The target is an L,D-TPase catalytic domain-containing protein from Hyphomicrobiales.

Target sequence: MTRLQVVPSVHDRSKGFLRAGQALFPCALGRGGIITAKREGDGGTPRATLPLRRLFYRGDRLQRPRSLLPIRRIALRDAWCDDAADRRYNRLIDRPPGVAEERLTREDPLYDIIVELGWNDAPVIRGRGSAIFWHLARPGFTPTAGCVAVDRHVFAKVLPRLARRCAIRIADAGR

Starting minibinder sequence: MSDDDDDEEKYKFSPKESKKAVKYLKSLGLNELADKLEKAVKAGKKFKSKNQITTLKMLREEVEANDKKKKR

Co-folded model of the target and the binder:
């Protein structure tokens, strides 16, 4: 499987469906819905076709997922830079304990599984948005800050079926 | 008091709901999924999986929202 698709809900811009072949799953989207002119902090999920980059997982909480994607076990010092003034903006970085940038070691389960989506990464443009992931949903599929969020069972069903090079298409309703 | 009703949720699509959901799924290019749903409803299937029930409830809401748009 080389392509996933997000289809937004017509009645709740922060919700949609993830299509994986002939399977359909609920997902949560950014509170701003699917947007084209993304900026850092706008709460929108970018309208784009994004490559799936790396798979990150909490090896202290779950076994290594079966996948052809490049896999990284999340380390305590792993963080994602969302400071548009920093030269490492929208990159995985190494931070000392206690530094409060978007740490991948969360207490909640949201980042137990992360797939990095290739938004604003080749090249990185300051302020155009960072840390766009495919990760676990909160109960009730409450809005994200721009990520695509699904239940844990969706990753179990979909990750083993993905090719090494695959993408997710995030588009407007019916497109 | 019986525990059977409290511990198990089942969900059934009506034939009318099924027709609307099948049309929506086909509009997304999900013909195989649409056919599976149609066959399951015709066979009188009650859906027991919490994951399937969640998906079907959200699909029903989506289809109902589309109908309200057409009534204007």
């Amino acid at each position: 499987m080389t392509r996933l698709q997000v289809v937004p809900s017509v009645h709740d811009r922060s919700k949609g469906f993830l299509r994986a072949g002939q399977a359909l799953f609920p997902c949560a989207l950014g509170r701003g819905g699917i947007i084209t002119a993304k900026r850092e902090g706008d709460g929108g999920t970018p309208r784009a076709t994004l490559p799936l980059r790396r798979l990150f997982y909490r090896g202290d909480r779950l076994q290594r997922p079966r996948s052809l994607l490049p896999i990284r076990r999340i380390a305590l010092r792993d963080a994602w830079c969302d400071d548009a003034a920093d030269r490492r903006y929208n990159r995985l970085i190494d931070r000392p304990p206690g530094v409060a940038e978007e740490r991948l070691t969360r207490e909640d389960p949201l980042y137990d599984i992360i797939v990095e989506l290739g938004w604003n990464d080749a090249p990185v443009i300051r302020g155009r948005g960072s840390a766009i992931f495919w990760h676990l949903a909160r109960p009730g599929f409450t809005p994200t800050a721009g990520c695509v969020a699904v239940d844990r069972h969706v990753f179990a069903k979909v990750l083993p079926r993905l090719a090494r090079r695959c993408a997710i298409r995030i588009a407007d309703a019916g497109r | 008091m019986s525990d059977d009703d409290d511990d198990e949720e089942k969900y059934k699509f009506s034939p009318k709901e099924s027709k609307k959901a099948v049309k929506y799924l086909k509009s997304l290019g999900l013909n195989e999924l649409a056919d599976k749903l149609e066959k399951a409803v015709k066979a009188g299937k009650k859906f027991k999986s919490k994951n399937q029930i969640t998906t079907l409830k959200m699909l029903r809401e989506e289809v109902e929202a589309n109908d309200k748009k057409k009534k204007r």

Every structure and binding effect described here is a computational prediction, not a measurement.

## Round 1: Helix 1, the next loop and helix 3

We begin with L28W/G29W/E61Q/E62Q in the binder. L28 packs on the target's V7, with a backbone hydrogen bond to R19, while G29 grazes R19 and Q22 and E61 grazes H11. E62 hydrogen-bonds to the target's S9 and the V10 backbone, and rests against S9, V10 and F17.

The calculation disfavors this variant. W28 additionally reaches the target's F17 and L24, W29 makes a backbone bond to R19, and Q61 packs on H11. Q62 gains a bond to the P8 backbone but loses the one to S9. That loss may outweigh the added packing, though the substitutions cannot be judged separately.

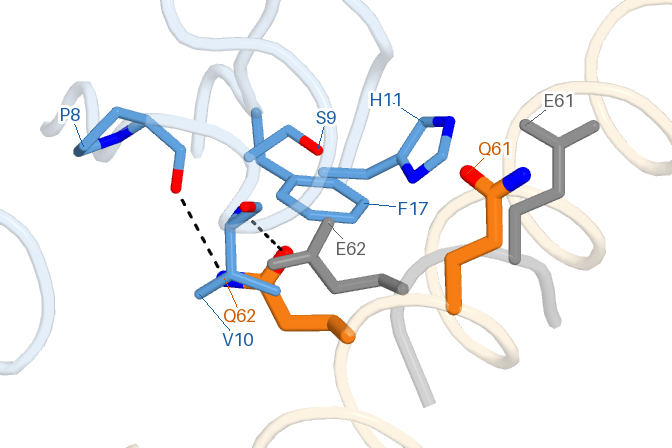
E62Q and E61Q near target P8, S9, V10, H11 and F17, with old side chains gray, new ones orange and target residues blue. Each close-up shows one of several predicted models, with close polar atoms joined by dashes; the text goes by what most predictions agree on, which may be fewer bonds.

## Round 2: Position 65

Returning to the starting design, we try A65I. This helix 3 alanine sits against the target's H11.

The isoleucine underperforms in silico, even though it keeps H11 and adds V10. The contacts do not explain this; perhaps a bulky, beta-branched side chain fits less comfortably here than alanine, which suits helices well.

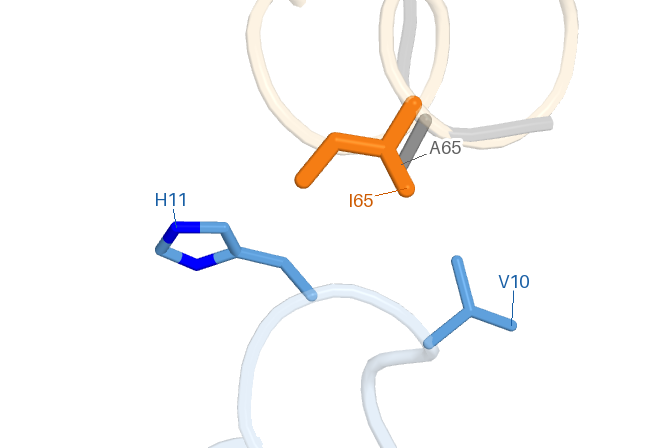
A65I beside target V10 and H11.

## Round 3: Helices 1 and 3

Next comes Y24L/L25R/E62A/N66S. The binder's Y24 only brushes target V7 and F17, L25 brushes L24, and N66 brushes V10. E62 supplies the hydrogen bonds to S9 and V10.

This combination is strongly disfavored, and no reliable binding pose emerges. Alanine cannot make the side-chain bonds of E62, and arginine at 25 puts a charge where a leucine may support the fold. Either could contribute.

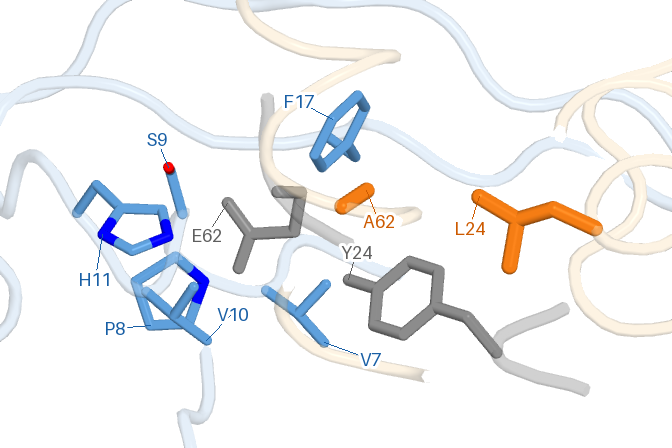
E62A and Y24L with target V7, P8, S9, V10, H11 and F17.

## Round 4: Helices 2 and 3

In L33Q/N51S/T55E/E62Y, the binder's original L33 lightly touches target Q22 and L24. N51 hydrogen-bonds to H153, T55 packs on P26, and E62 engages the loop around S9.

In silico, the variant underperforms badly, leaving its placement uncertain. Serine may be too short to reach H153, glutamate brings charge toward the nonpolar P26, and tyrosine replaces a carboxylate with a large ring. We cannot tell which matters most.

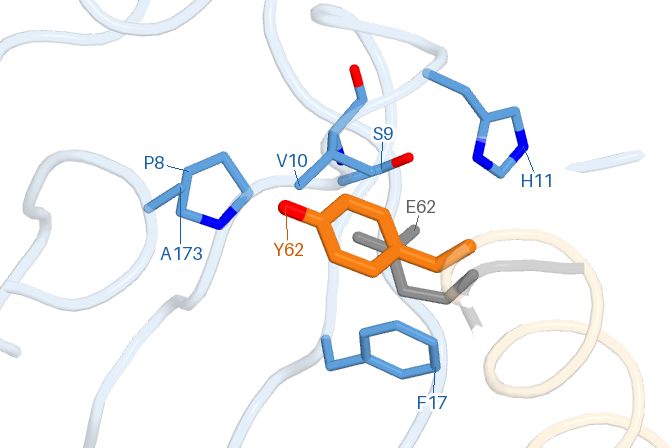
E62Y, overlaid on the earlier design's pose, with target P8, S9, V10, H11, F17 and A173.

## Round 5: Charged side chains

Now consider E32K/L59K/E61D/K69R. E32, in the binder's helix 2, lies against the target's Q22 and hydrogen-bonds to it through the backbone. L59 and E61 just reach F17 and H11, respectively, and K69 has no lasting target contact.

The calculation disfavors the set by a wide margin and gives no dependable complex. Lysine could still make the backbone bond at 32, so the trouble may lie in the charge reversal itself or in losing the hydrophobic L59.

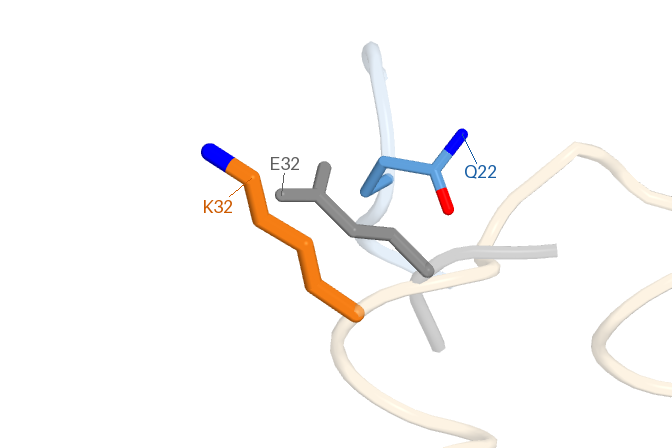
E32K, superimposed on the earlier design's pose, beside target Q22.

## Round 6: Around the start of helix 2

The substitutions are G29A/E32G/L33P/L59R. The binder's G29, E32 and L33 all lie near target Q22, with E32 bonded to it, while L59 skims F17.

Again the variant underperforms severely, with no trustworthy pose. Glycine and proline both tend to destabilize helices, so together they may disrupt the backbone facing Q22. Position 59 also takes on a charge once more.

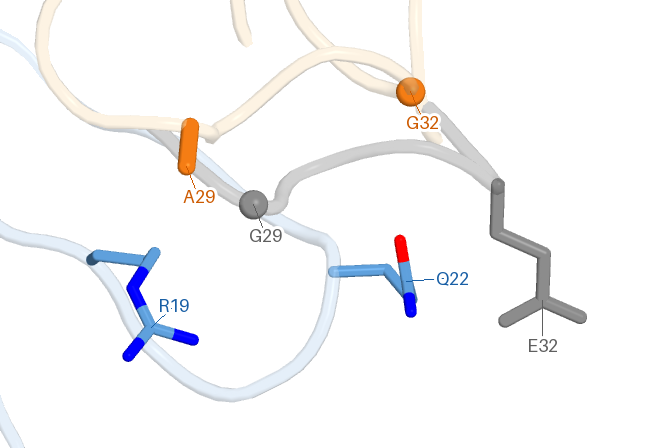
G29A and E32G near target R19 and Q22.

## Round 7: The connecting loop and position 51

Here we test G29A/L30H/L33Q/N51D. The binder's L30 nestles against target R19, Q22 and L24, with G29 and L33 making only glancing contact nearby. N51 holds the hydrogen bond to H153.

The result is heavily disfavored, and the binder cannot be placed with confidence. Making both leucines polar plausibly weakens hydrophobic packing, and aspartate lacks asparagine's side-chain hydrogen-bond donor. Neither idea is tested alone.

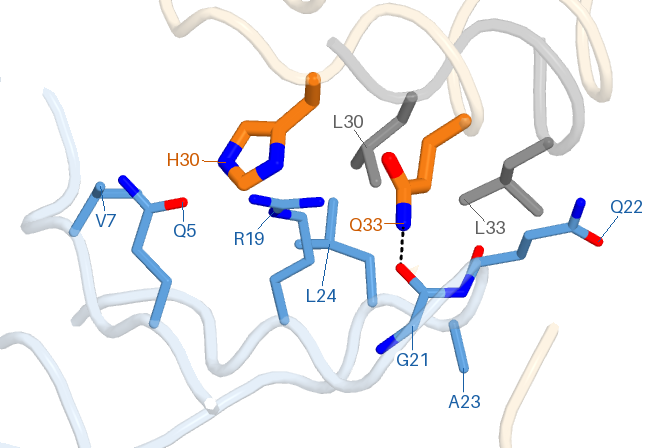
L30H and L33Q with target Q5, V7, R19, G21, Q22, A23 and L24.

## Round 8: Across the three helices

With Y24H/L33M/E61A/E62V, three fringe contacts change: binder Y24 near target V7 and F17, L33 near Q22 and L24, and E61 near H11. So does E62, the hydrogen-bond partner of S9.

This variant falls far short in silico and yields no convincing pose. Valine's side chain cannot hydrogen-bond, which fits a need for polar chemistry at 62, although the other substitutions may share the blame.

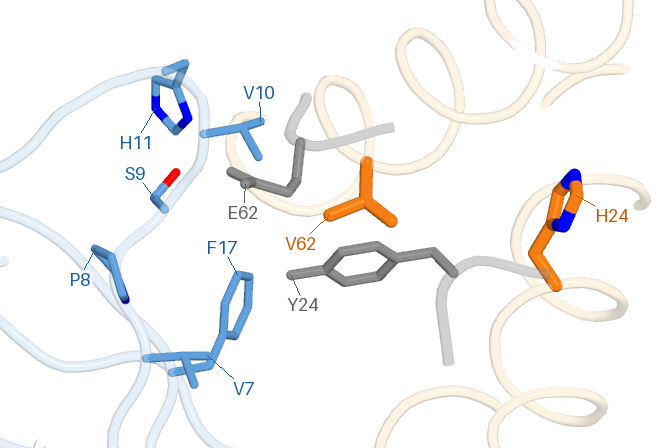
E62V and Y24H with target V7, P8, S9, V10, H11 and F17.

## Round 9: The N-terminus and helix 3

Of the binder residues replaced in D6K/K50L/A65V/K69R, only A65 contacts the target consistently, at H11.

The calculation disfavors the variant, less sharply than the last, and its pose is unresolved. Valine is beta-branched like the isoleucine of round 2, so the same penalty may apply, but the accompanying substitutions leave that open.

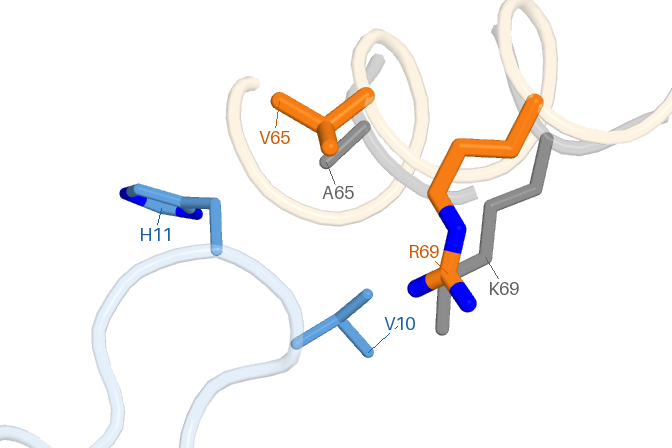
A65V and K69R near target V10 and H11.

## Round 10: Position 30

L30V shortens the binder's loop residue that lies against target R19, Q22 and L24.

It outperforms the starting design in silico and becomes the best design so far. V30 keeps R19 and Q22 but lets go of L24. The binder's L28 now packs on that leucine, and N66 settles against V10. A smaller hydrophobic side chain probably lets the binder seat itself more comfortably.

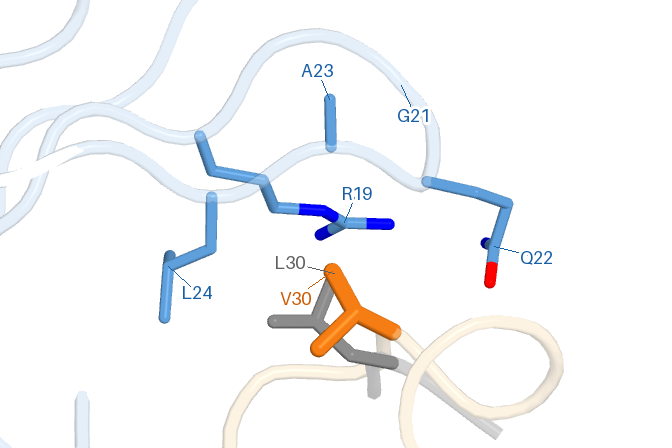
L30V with target R19, G21, Q22, A23 and L24.

## Round 11: Position 31 and the end of helix 3

Keeping V30, we add N31D/E61K/E62D/K69L. The binder's N31 makes a backbone hydrogen bond to target Q22, E61 grazes H11, and K69 has no regular partner. E62 bonds to S9 and the V10 backbone and leans on F17.

The calculation favors this set, and all four substitutions are carried forward. D62 gives up F17 but keeps the earlier bonds and adds bonds to both the side chain and backbone of H11. K61 packs on H11, D31 retains the Q22 bond, and L69 brushes V10. The binder's Y24 and A65 also meet V10 and M58 meets G16, while L28 loses V7 and L24, and N66 loses V10.

The shorter carboxylate may fit this target loop better, but the gain belongs to the group.

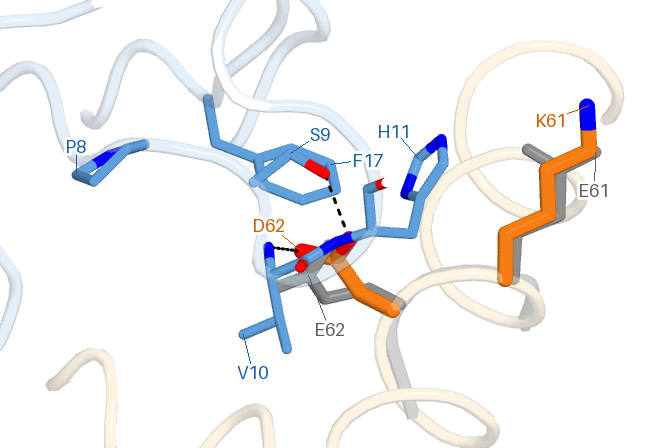
E62D and E61K with target P8, S9, V10, H11 and F17.

## Round 12: Position 62

D62N swaps a carboxylate for an amide of similar size, at the binder residue bonded to target S9, V10 and H11.

Asparagine underperforms the best design so far in silico, so aspartate stays. N62 keeps the V10 backbone bond and packs on F17, but the bonds to S9 and H11 disappear. Q62 also lost S9, which suggests that this loop prefers a charged group with two accepting oxygens.

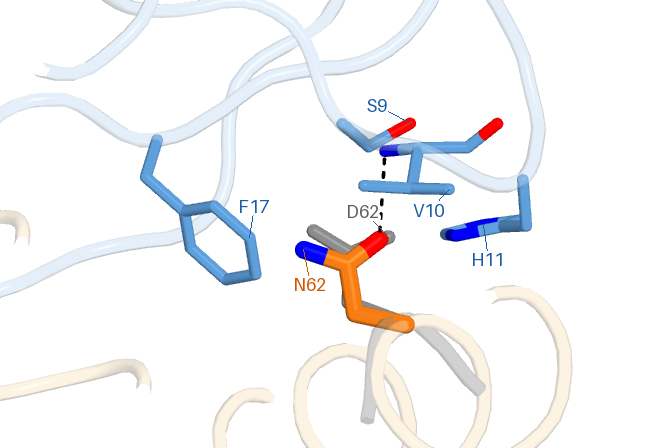
D62N with target S9, V10, H11 and F17.

## Round 13: Position 36

K36R alters a helix 2 residue of the binder that has no persistent contact with the target.

The calculation rates the two about equally, and lysine is retained. Arginine only skims the target's Q22, so exchanging these positive side chains at the periphery seems to matter little.

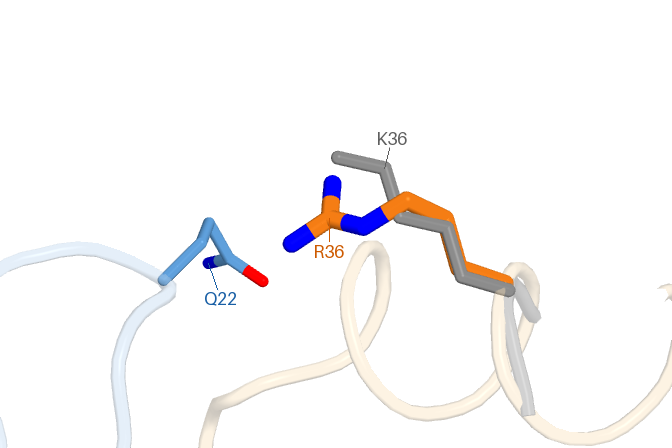
K36R near target Q22.

## Round 14: Positions 25, 31, 32 and 54

We turn to L25M/D31Y/E32Q/T54V. The binder's D31 and E32 make backbone bonds to target Q22, T54 rests on F141, and L25 grazes L24.

The variant is disfavored by the calculation and set aside. The Q22 bonds and F141 contact survive, and packing on L24 and F17 increases, although M25 loses touch with the target and binder G29 loses its backbone bond to R19. That bond may matter. So may the two lost acidic residues, since negative charge helps stabilize the start of a helix.

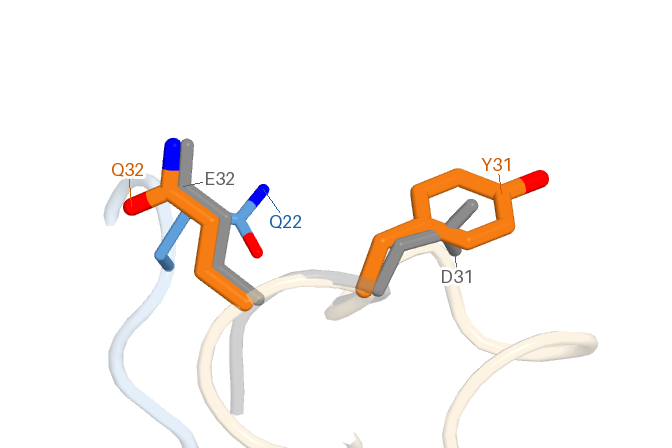
E32Q and D31Y beside target Q22.

## Round 15: Position 46

K46P falls in the binder's loop before helix 3, where the lysine makes no sustained target contact.

It underperforms dramatically in silico and is dropped. Proline does not engage the target either, yet the interface shifts: binder N51 loses its bond to H153, G29 loses its bond to R19, and T55 moves from P26 to F17. Proline's restricted backbone probably reshapes the loop and repositions the helices.

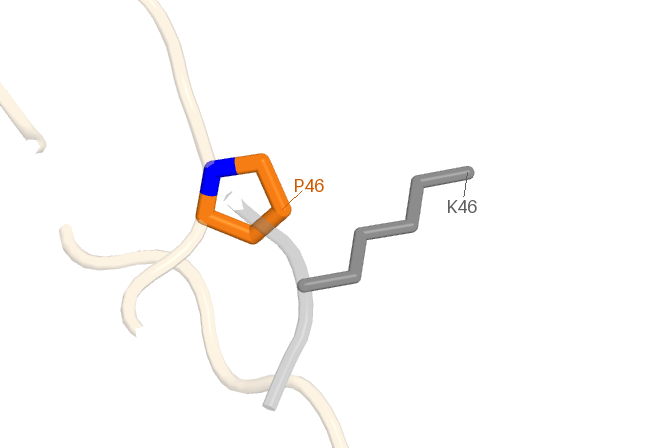
K46P, with no target residue close enough to be drawn.

## What the predictions favor

The best design overall comes from round 11 and carries L30V/N31D/E61K/E62D/K69L. It far outperforms the starting design in silico, with a confidently modelled interface.

Final sequence: MSDDDDDEEKYKFSPKESKKAVKYLKSLGVDELADKLEKAVKAGKKFKSKNQITTLKMLRKDVEANDKLKKR

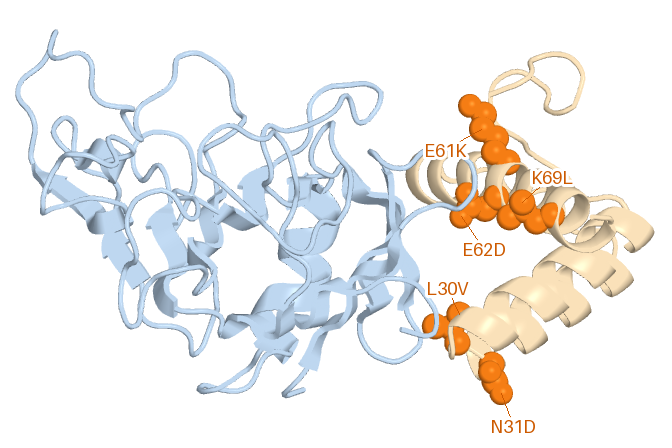
The final complex, with the target pale blue, the binder pale orange and side chains that differ from the start as orange spheres.

At the target's S9, V10 and H11 loop, the predictions favor a short carboxylate at binder position 62 and a small alanine at 65, with Y24 and K61 packing alongside. At target R19 and Q22, they favor a compact hydrophobic valine at 30, within a stretch from G29 to L33 that binds largely through backbone hydrogen bonds.

Helix 3 carries the rest: M58 lies across target K15, G16, F17 and P26, T55 meets P26, T54 meets F141, and the N51 amide bonds to H153. These side chains are retained throughout, but none is tested alone.

The clearest things to avoid are a neutral amide at 62, a bulky branched residue at 65 and proline at 46. Charges at 59 and replacements for L33 are also suspect, though only tried in combinations. For predicted binding to this target, well-placed hydrogen bonds and the backbone that presents them appear to count for more than extra packing.